# Reading a Helical Interface: A Binder for a DUF6616 Family Protein

## The two chains and the site

Target, a DUF6616 family protein from Alphaproteobacteria (possibly one domain of it): MSLAFIELYNPKPSWSALSRSAQEEFMKAVTGHVEGAVAAGVEILAFGTNEASTSRRSPYEYFCVYRLPHADLAREFENLIQASGWYDYFEQTNLCGKSVGVAEHFHSHISR
Starting binder, a 63-residue minibinder: NSEALIRELERLLPKVEKIPSDTADFVANFARNMIEAAKKGKVSQKQMRAVIKTMKGLIERNS

Predicted structure:
Amino acid sequence: MSLAFIELYNPKPSWSALSRSAQEEFMKAVTGHVEGAVAAGVEILAFGTNEASTSRRSPYEYFCVYRLPHADLAREFENLIQASGWYDYFEQTNLCGKSVGVAEHFHSHISR
Amino acid sequence: NSEALIRELERLLPKVEKIPSDTADFVANFARNMIEAAKKGKVSQKQMRAVIKTMKGLIERNS
């Protein structure tokens, strides 16, 4: 059963405090991590910047949306984000859950 | 200490590499890269301990 995993984040002051070369090196490592995840079956659905004009806008500037092929990989994917040092530099909230179809999703909102 | 943590990563890596799963392949690749970076002094002890914990959990679940 596949899962959706969504990251919403902003840079912390600690990210801005790094030298340009340190930022480049960190992002090279992160890129390699994502490439390894893709090789293991993770699908990148969307990476992007939150539009300033979006109605009911989330307060986060950036988003990453993934499809994860199963719970075992999702567990390790989350563990390794922490191990990468990402949270030292980015303030982030996550969403993760089973991906379901249109009918199932909206039907689940109907009480009784 | 960093040197002891690198030795532990190196001890666990072949055990993860023997697990036949896409999850284990992902973790092994991450660990290989971390070991290289750690030997250059570019990885904190906190990061290494997090990877060690991940590897140990994976090994235990597959033993």

Everything here is computed, not measured: a structure prediction model's view of the interface, rather than an assay, decides each outcome.

The target offers a greasy strip, made of Ala37, Ala40, Leu73, Phe77, Leu80 and Ala83, with charged residues such as Glu25, Arg75 and Glu76 around it. The binder covers it with helix 2 and helix 3, joined by a loop. Phe26 and Phe30 of helix 2 lie on the strip, while Lys42 in the loop and Arg61 in helix 3 form salt bridges with the target's Glu25 and Glu76. Each variant below is compared with the baseline, the best design so far.

## Both helices around Leu80 and Ala40

Thr54, in the binder's helix 3, rests against the target's Leu80. True or false: Thr54Ser would cost the binder some of its predicted binding to the target.

Prediction: True, some binding is lost, and the baseline stays. Ser54 trades the Leu80 contact for a hydrogen bond to the target's Glu76. Serine lacks threonine's methyl group, so weaker greasy contact is a likely reason.

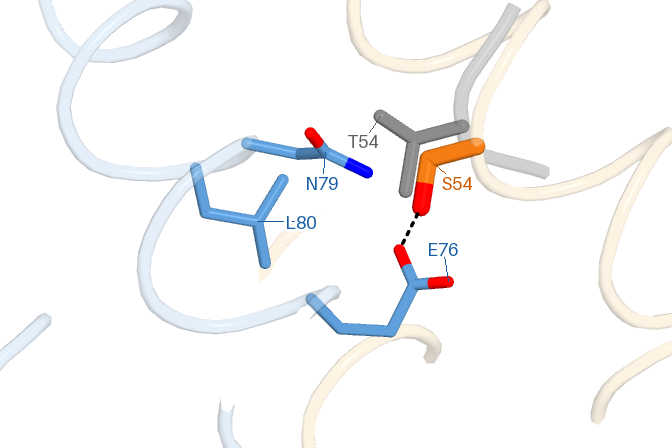
Thr54Ser in close-up, old side chain gray and new one orange, with the target's Glu76, Asn79 and Leu80 in blue. Only one of the repeated predictions is pictured each time, with dashes for its possible hydrogen bonds; the text counts only contacts that most of the models share.

The next variant makes two edits in helix 2, Asp22Ser and Phe30Leu. Asp22 touches the target's Ala40 and hydrogen-bonds to His70; Phe30 nestles among His33, Leu80, Ala83 and Ser84. Is the pair expected to increase the binder's affinity for the target?

Prediction: No; a large decrease is expected, and the baseline is kept. The model no longer places the binder with confidence, so there are no new contacts to read. Losing the aromatic ring at 30 may contribute, but the two edits can't be separated.

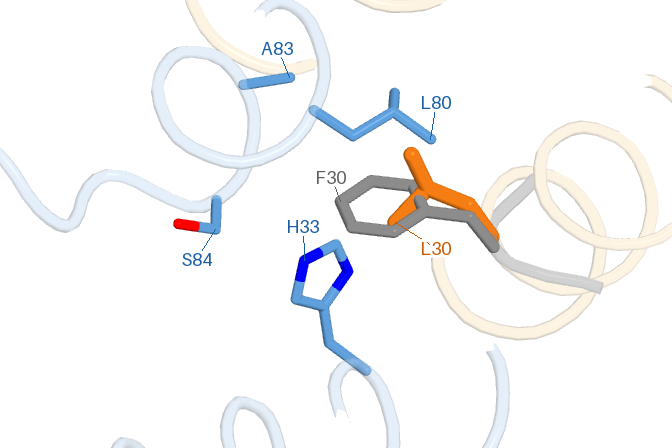
Phe30Leu laid onto the earlier design's pose, with the target's His33, Leu80, Ala83 and Ser84.

Now Asp22Trp joins Arg61Glu. Asp22 has the contacts just described; Arg61 forms a salt bridge with the target's Glu76, though the target's Arg75 is also close. What would you expect if both were applied to the binder and tested against the target?

Prediction: Expect much weaker binding, likely, with no trustworthy docking. The baseline is unchanged. Glu61 would face Glu76 with a matching negative charge, a plausible problem, but Trp22 may share the blame.

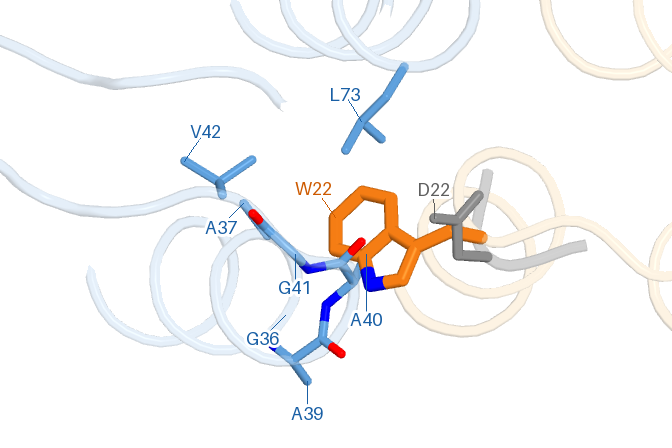
Asp22Trp laid onto the earlier design's pose, near the target's Ala39, Ala40 and Leu73.

Gln47, in helix 3, uses its side chain to hydrogen-bond to the backbone of the target's Ala83 and Ser84. Does Gln47Val improve complementarity at the interface with the target?

Prediction: No, binding worsens greatly, and the baseline stands. The predicted complex loses its definition. Valine's side chain cannot form hydrogen bonds, which probably leaves that stretch of target backbone unsatisfied.

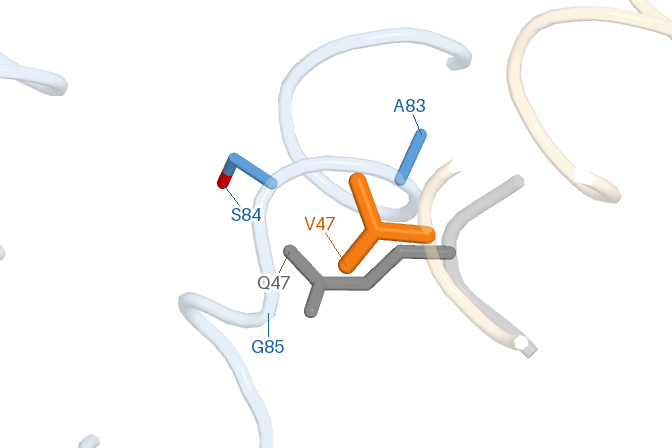
Gln47Val beside the target's Ala83, Ser84 and Gly85.

## Helix 2 over the alanines and Glu76

Phe26 reaches the target's Gly36, Ala37, Ala40, Leu73, Phe77 and Leu80, while its neighbor Val27 lies against Glu76. True or false: Phe26Leu with Val27Asn would cost the binder some of its predicted binding.

Prediction: True, and the loss is large; the baseline remains. No reliable arrangement survives. One edit removes a ring and the other brings polarity to a greasy position, but the result doesn't say which matters more.

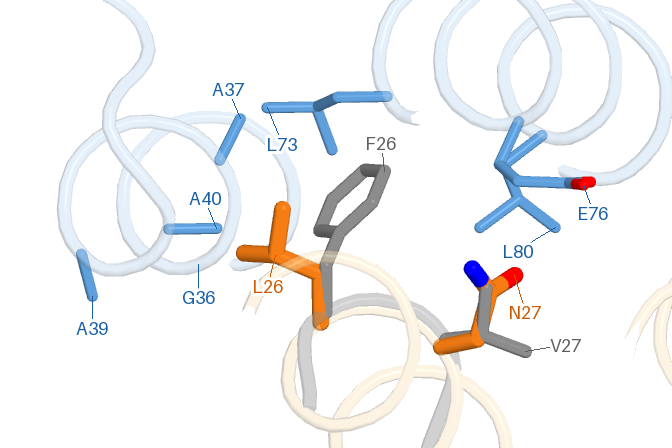
Phe26Leu and Val27Asn laid onto the earlier design's pose, with the target's Ala37, Ala40, Leu73 and Glu76.

Val27 can also be edited alone. Is Val27Ala, which shortens the side chain facing the target's Glu76, expected to increase the binder's affinity?

Prediction: No; a large decrease is expected, so the baseline carries on. The binder's placement becomes uncertain. Alanine is smaller and fills less space, though one contact with Glu76 doesn't fully explain so big a drop.

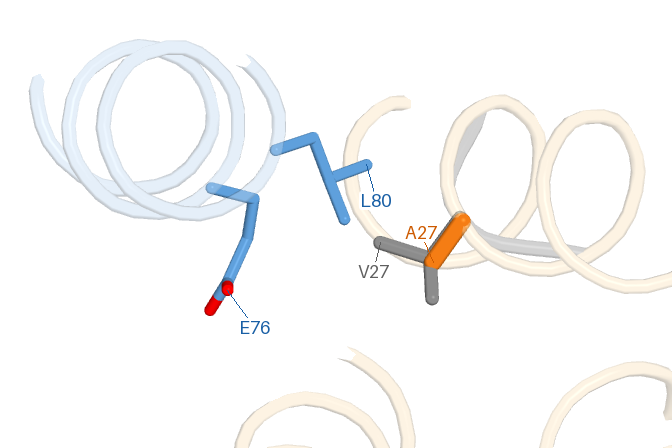
Val27Ala laid onto the earlier design's pose, with the target's Glu76 and Leu80.

Thr23 of helix 2 lies against the target's Glu76, and Leu58 of helix 3 makes only marginal contact with it. What would you expect if Thr23Asp and Leu58Glu were applied together?

Prediction: Expect far weaker binding, probably, and no change of baseline. The docked arrangement can't be relied on. Two new negative charges near Glu76 would likely repel it, though the edits are not tested separately.

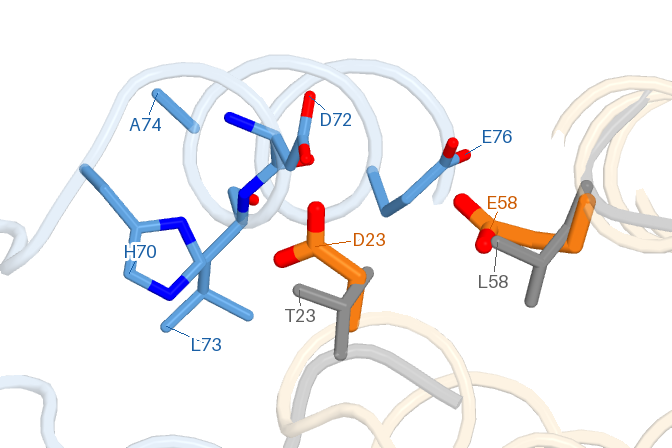
Thr23Asp and Leu58Glu laid onto the earlier design's pose, near the target's Asp72, Leu73 and Glu76.

Phe26 comes up again, this time as Phe26Pro, together with Ala50Gly in helix 3, where Ala50 touches the target's Ala83. Does this pair improve complementarity at the interface with the target?

Prediction: No, binding worsens severely, and the baseline holds. The model finds no dependable fit. Proline tends to disrupt helices and also removes the ring, a likely source of trouble, but Ala50Gly could add to it.

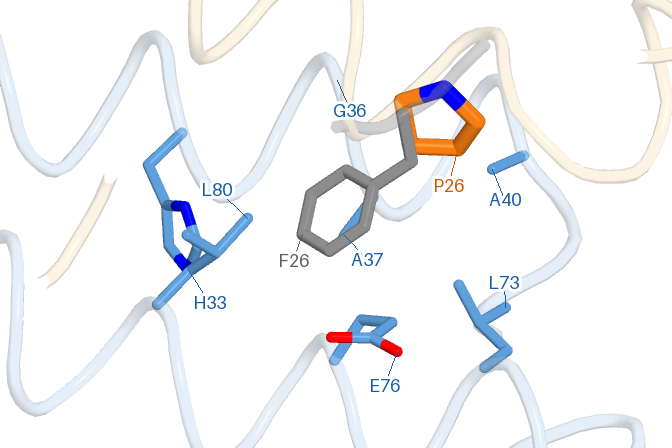
Phe26Pro laid onto the earlier design's pose, with the target's Gly36, Ala37, Ala40 and Leu73.

The next variant combines Phe30Tyr with Arg61Gln. Phe30 sits by the target's His33, Leu80, Ala83 and Ser84; Arg61 pairs with Glu76. True or false: the two edits would cost the binder some of its predicted binding.

Prediction: True, a great deal is lost, and the baseline is retained. The pose becomes unreliable. Glutamine has no charge with which to keep the salt bridge, a possible reason, but Phe30Tyr changes at the same time.

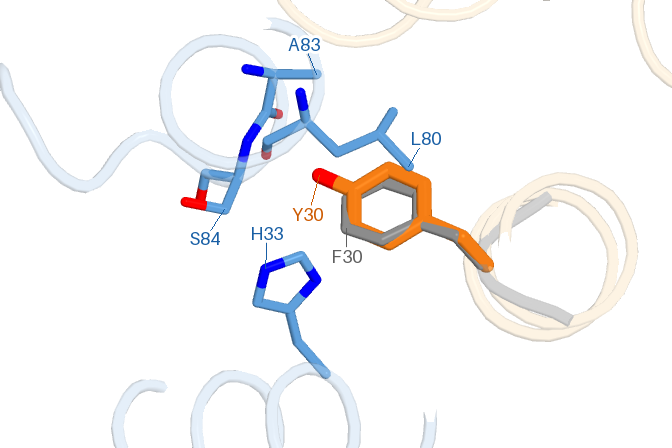
Phe30Tyr laid onto the earlier design's pose, with the target's His33, Leu80, Ala83 and Ser84.

## From the Ala40 edge to the Leu80 patch

Back at the edge of helix 2, Asp22 touches the target's Ala40 and hydrogen-bonds to His70. Is Asp22Lys expected to increase the binder's affinity for the target?

Prediction: Yes, an increase is expected, and this variant becomes the baseline. Lys22 keeps the Ala40 contact but gives up the His70 hydrogen bond, while the binder's Thr54 gains contact with the target's Asn79. The contacts don't clearly explain the gain; they suggest only that the His70 bond is dispensable.

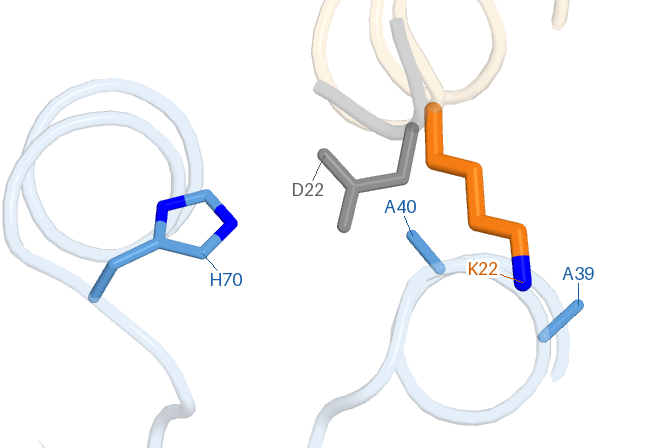
Asp22Lys near the target's Ala39, Ala40 and His70.

With Lys22 in place, consider Ala50Thr and Thr54Ile, both in helix 3. Ala50 touches the target's Ala83; Thr54 touches Asn79 and Leu80. What would you expect if both were applied?

Prediction: Expect much weaker binding, likely; the Lys22 baseline stays. Both positions keep their contacts, Thr23 gains a hydrogen bond to the target's Asp72, and Arg61 loses its contact with Arg75. These changes don't account for the size of the drop. Extra bulk may fit poorly, but that is a guess.

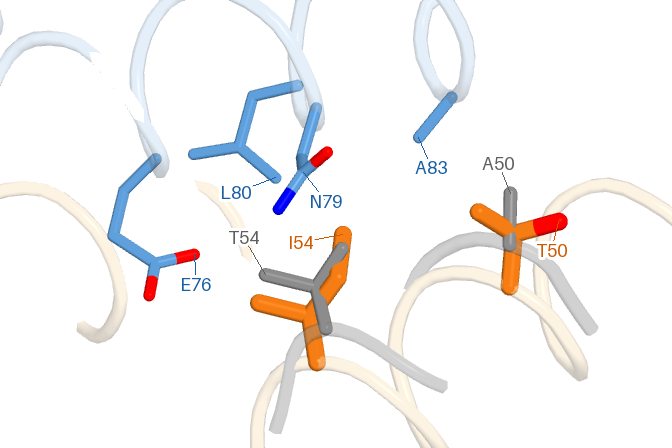
Ala50Thr and Thr54Ile with the target's Glu76, Asn79, Leu80 and Ala83.

Both helix 2 rings now change at once: Phe26Leu and Phe30Thr. Phe26 covers the target's alanines, Leu73, Phe77 and Leu80; Phe30 covers His33, Leu80, Ala83 and Ser84. Does the pair improve complementarity at the interface with the target?

Prediction: No, binding worsens sharply, and the baseline is untouched. Leu26 loses Ala40, Leu73 and Phe77, Thr30 keeps only Leu80, and the binder's Thr54 also leaves Leu80. Smaller side chains probably cover too little of the strip.

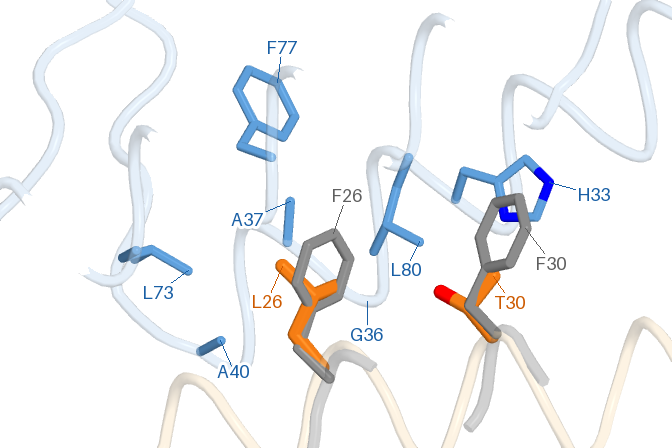
Phe26Leu and Phe30Thr with the target's His33, Ala37, Leu73, Phe77 and Leu80.

Phe30Tyr now stands alone, adding a hydroxyl group to the ring beside the target's His33, Leu80, Ala83 and Ser84. True or false: it would cost the binder some of its predicted binding.

Prediction: True, binding is lost, though less drastically than with the previous pair. The baseline stays. Tyr30 gains hydrogen bonds to the backbone of Leu80 and Ser84 but loses its packing against Ala83 and Ser84. The added polarity probably costs more than those bonds return.

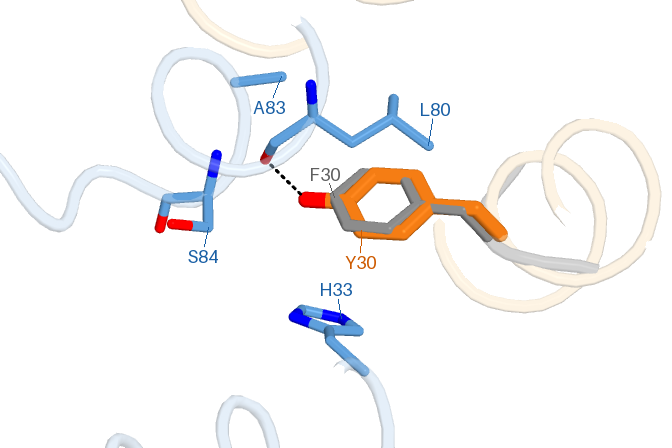
Phe30Tyr with the target's His33, Leu80, Ala83 and Ser84.

Next come Phe26Met and Arg61Trp. Phe26 still spans the greasy strip; Arg61 lies along the target's Arg75 and pairs with Glu76. Is this variant expected to increase the binder's affinity?

Prediction: No; a steep decrease is expected, and the baseline persists. The binder can't be placed with confidence. Position 26 loses its ring and position 61 its charge, either of which could matter.

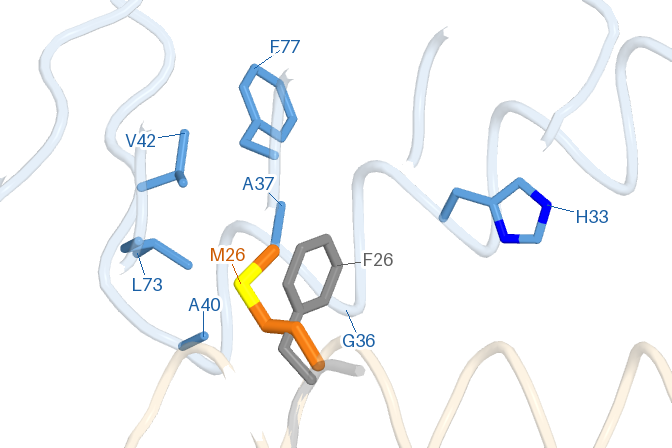
Phe26Met laid onto the earlier design's pose, with the target's His33, Ala37, Ala40, Leu73 and Phe77.

Lys22, which touches the target's Ala40, is now edited alone. What would you expect if Lys22Phe were applied to the binder and tested against the target?

Prediction: Expect far weaker binding, probably; Lys22 stays in the baseline. The interface is no longer well defined. A bulky, uncharged ring seems a poor replacement for a flexible, charged chain here.

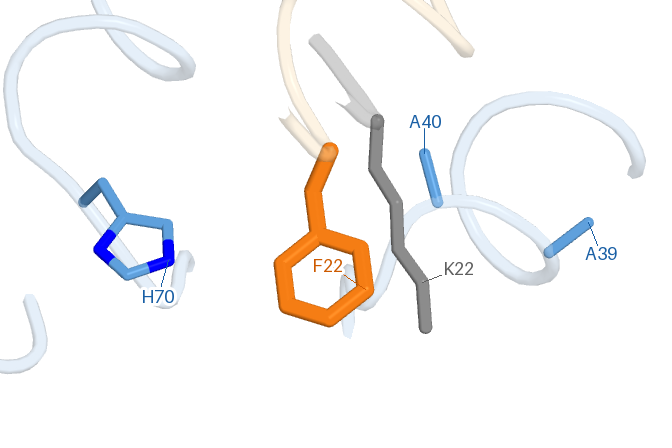
Lys22Phe near the target's Ala39, Ala40 and His70.

## Between His33 and Glu76

Phe26Tyr adds a hydroxyl group to the ring over the target's strip, and Leu58Phe enlarges a side chain that has only marginal contact with Glu76. Does the pair improve complementarity at the interface with the target?

Prediction: Yes, binding improves, and both edits enter the baseline. Tyr26 keeps every earlier contact, adds Glu76, and both touches and hydrogen-bonds to His33. Phe58 now lies against Glu76. In exchange, Lys42 loses its contact with Glu25, and Gln47 its hydrogen bond to Ala83. The added contacts likely help, but credit can't be divided.

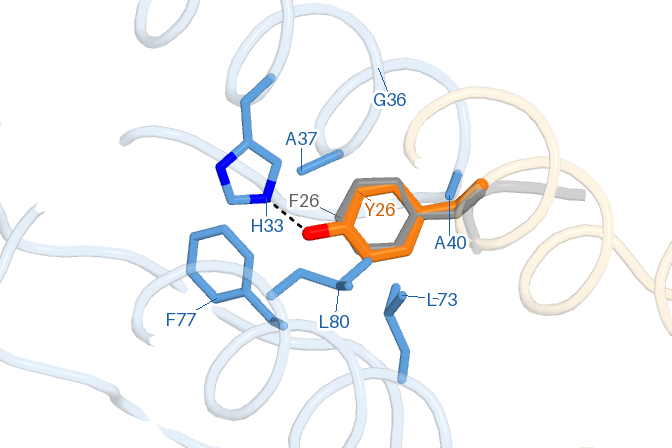
Phe26Tyr with the target's His33, Gly36, Ala37, Ala40, Leu73, Phe77 and Leu80.

Tyr26Asp is now paired with Lys42Arg. Tyr26 has the broad contacts just listed, and Lys42 only grazes the target's Glu25. True or false: the pair would cost the binder some of its predicted binding.

Prediction: True, with a heavy loss, so the baseline keeps Tyr26 and Lys42. No credible docking remains. A small, charged aspartate suits a greasy strip badly and is the likelier culprit, since arginine preserves lysine's charge, but this isn't isolated.

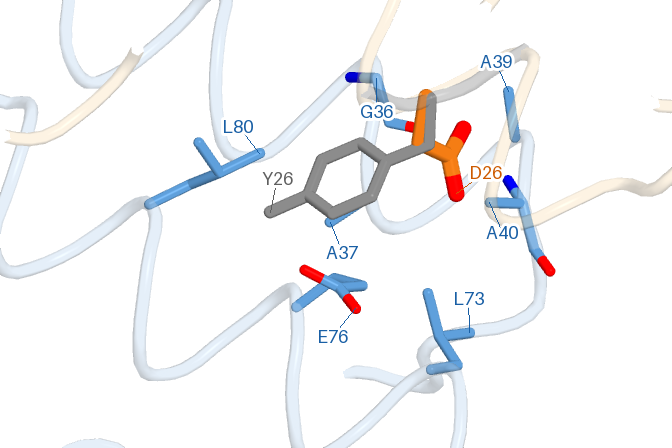
Tyr26Asp laid onto the earlier design's pose, with the target's Ala37, Ala40, Leu73 and Glu76.

Thr23 lies against the target's Leu73 and Glu76, while Val51 in helix 3 just reaches Ala83. Are Thr23Val and Val51Leu together expected to increase the binder's affinity?

Prediction: Yes, an increase is expected, and the pair joins the baseline. Val23 keeps both contacts, Leu51 lightly touches Leu80 and Ala83, and Lys42 regains Glu25, though Thr54 loses Leu80. Greasier valine probably suits Leu73 better, but Val51Leu may also contribute.

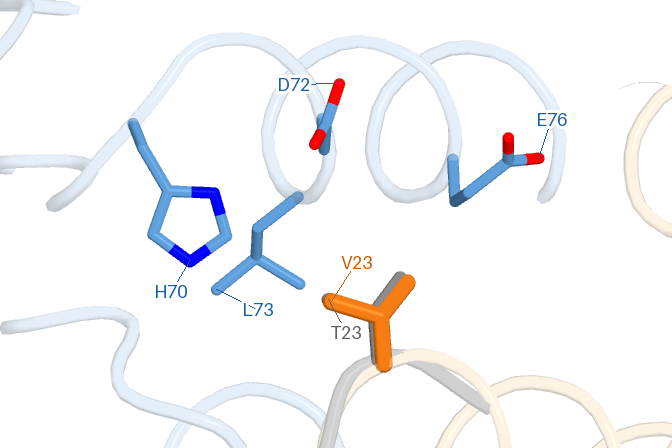
Thr23Val with the target's His70, Asp72, Leu73 and Glu76.

Finally, Val23Ala comes with Tyr26Phe. Val23 touches the target's Leu73 and Glu76; Tyr26 touches the strip and hydrogen-bonds to His33. What would you expect if both were applied?

Prediction: Expect much weaker binding, likely; the baseline survives. Ala23 keeps only a faint touch on Leu73, and Phe26 loses His33 and Glu76, although Lys22 still rests on Ala40. The lost contacts fit the result, but the edits' shares are unknown.

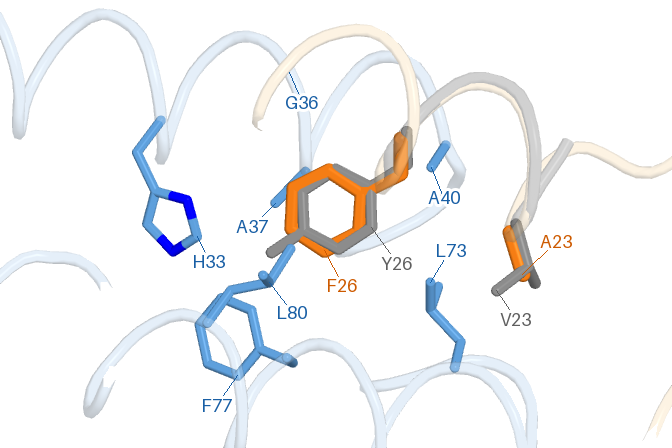
Val23Ala and Tyr26Phe with the target's His33, Ala37, Ala40, Leu73 and Phe77.

## The final design

The best design overall is the last baseline, carrying Asp22Lys, Thr23Val, Phe26Tyr, Val51Leu and Leu58Phe. Its predicted binding is far better than the start's.

Final binder: NSEALIRELERLLPKVEKIPSKVADYVANFARNMIEAAKKGKVSQKQMRALIKTMKGFIERNS

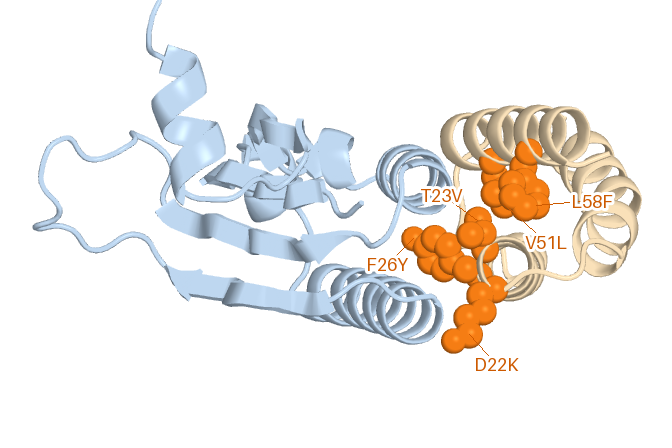
The whole final complex, target pale blue and binder pale orange, with side chains that differ from the start as orange spheres.

## What this target wants from a binder

The predictions favor a broad aromatic residue at position 26, over the target's Ala37, Ala40, Leu73 and Phe77. Tyrosine, which also reaches His33, is in the best design; leucine, methionine, proline and aspartate all fail there, though always alongside another edit. Position 30 favors plain phenylalanine: tyrosine alone is worse, and leucine and threonine fail in pairs.

Around these rings, the predictions favor valine at 27, where alanine alone is very costly, and valine at 23 against Leu73 and Glu76. Phenylalanine at 58 also accompanies a gain near Glu76. Position 22 favors lysine; phenylalanine alone fails badly there.

On helix 3, Gln47 should keep its side-chain hydrogen bond to the target's backbone near Ser84. Thr54 is better than serine, and Ala50 is best left alone, since glycine and threonine both fail there in pairs. Arg61 should probably stay positive opposite Glu76, as glutamate, glutamine and tryptophan all fail in pairs. Lys42 and Lys46 face the target's Glu25 and Asp88, a sensible match of charges, though Lys46 is never tested.

What to avoid, on these predictions, is shrinking or charging the greasy center, adding negative charge near Glu76, and assuming that a new hydrogen bond repays lost packing.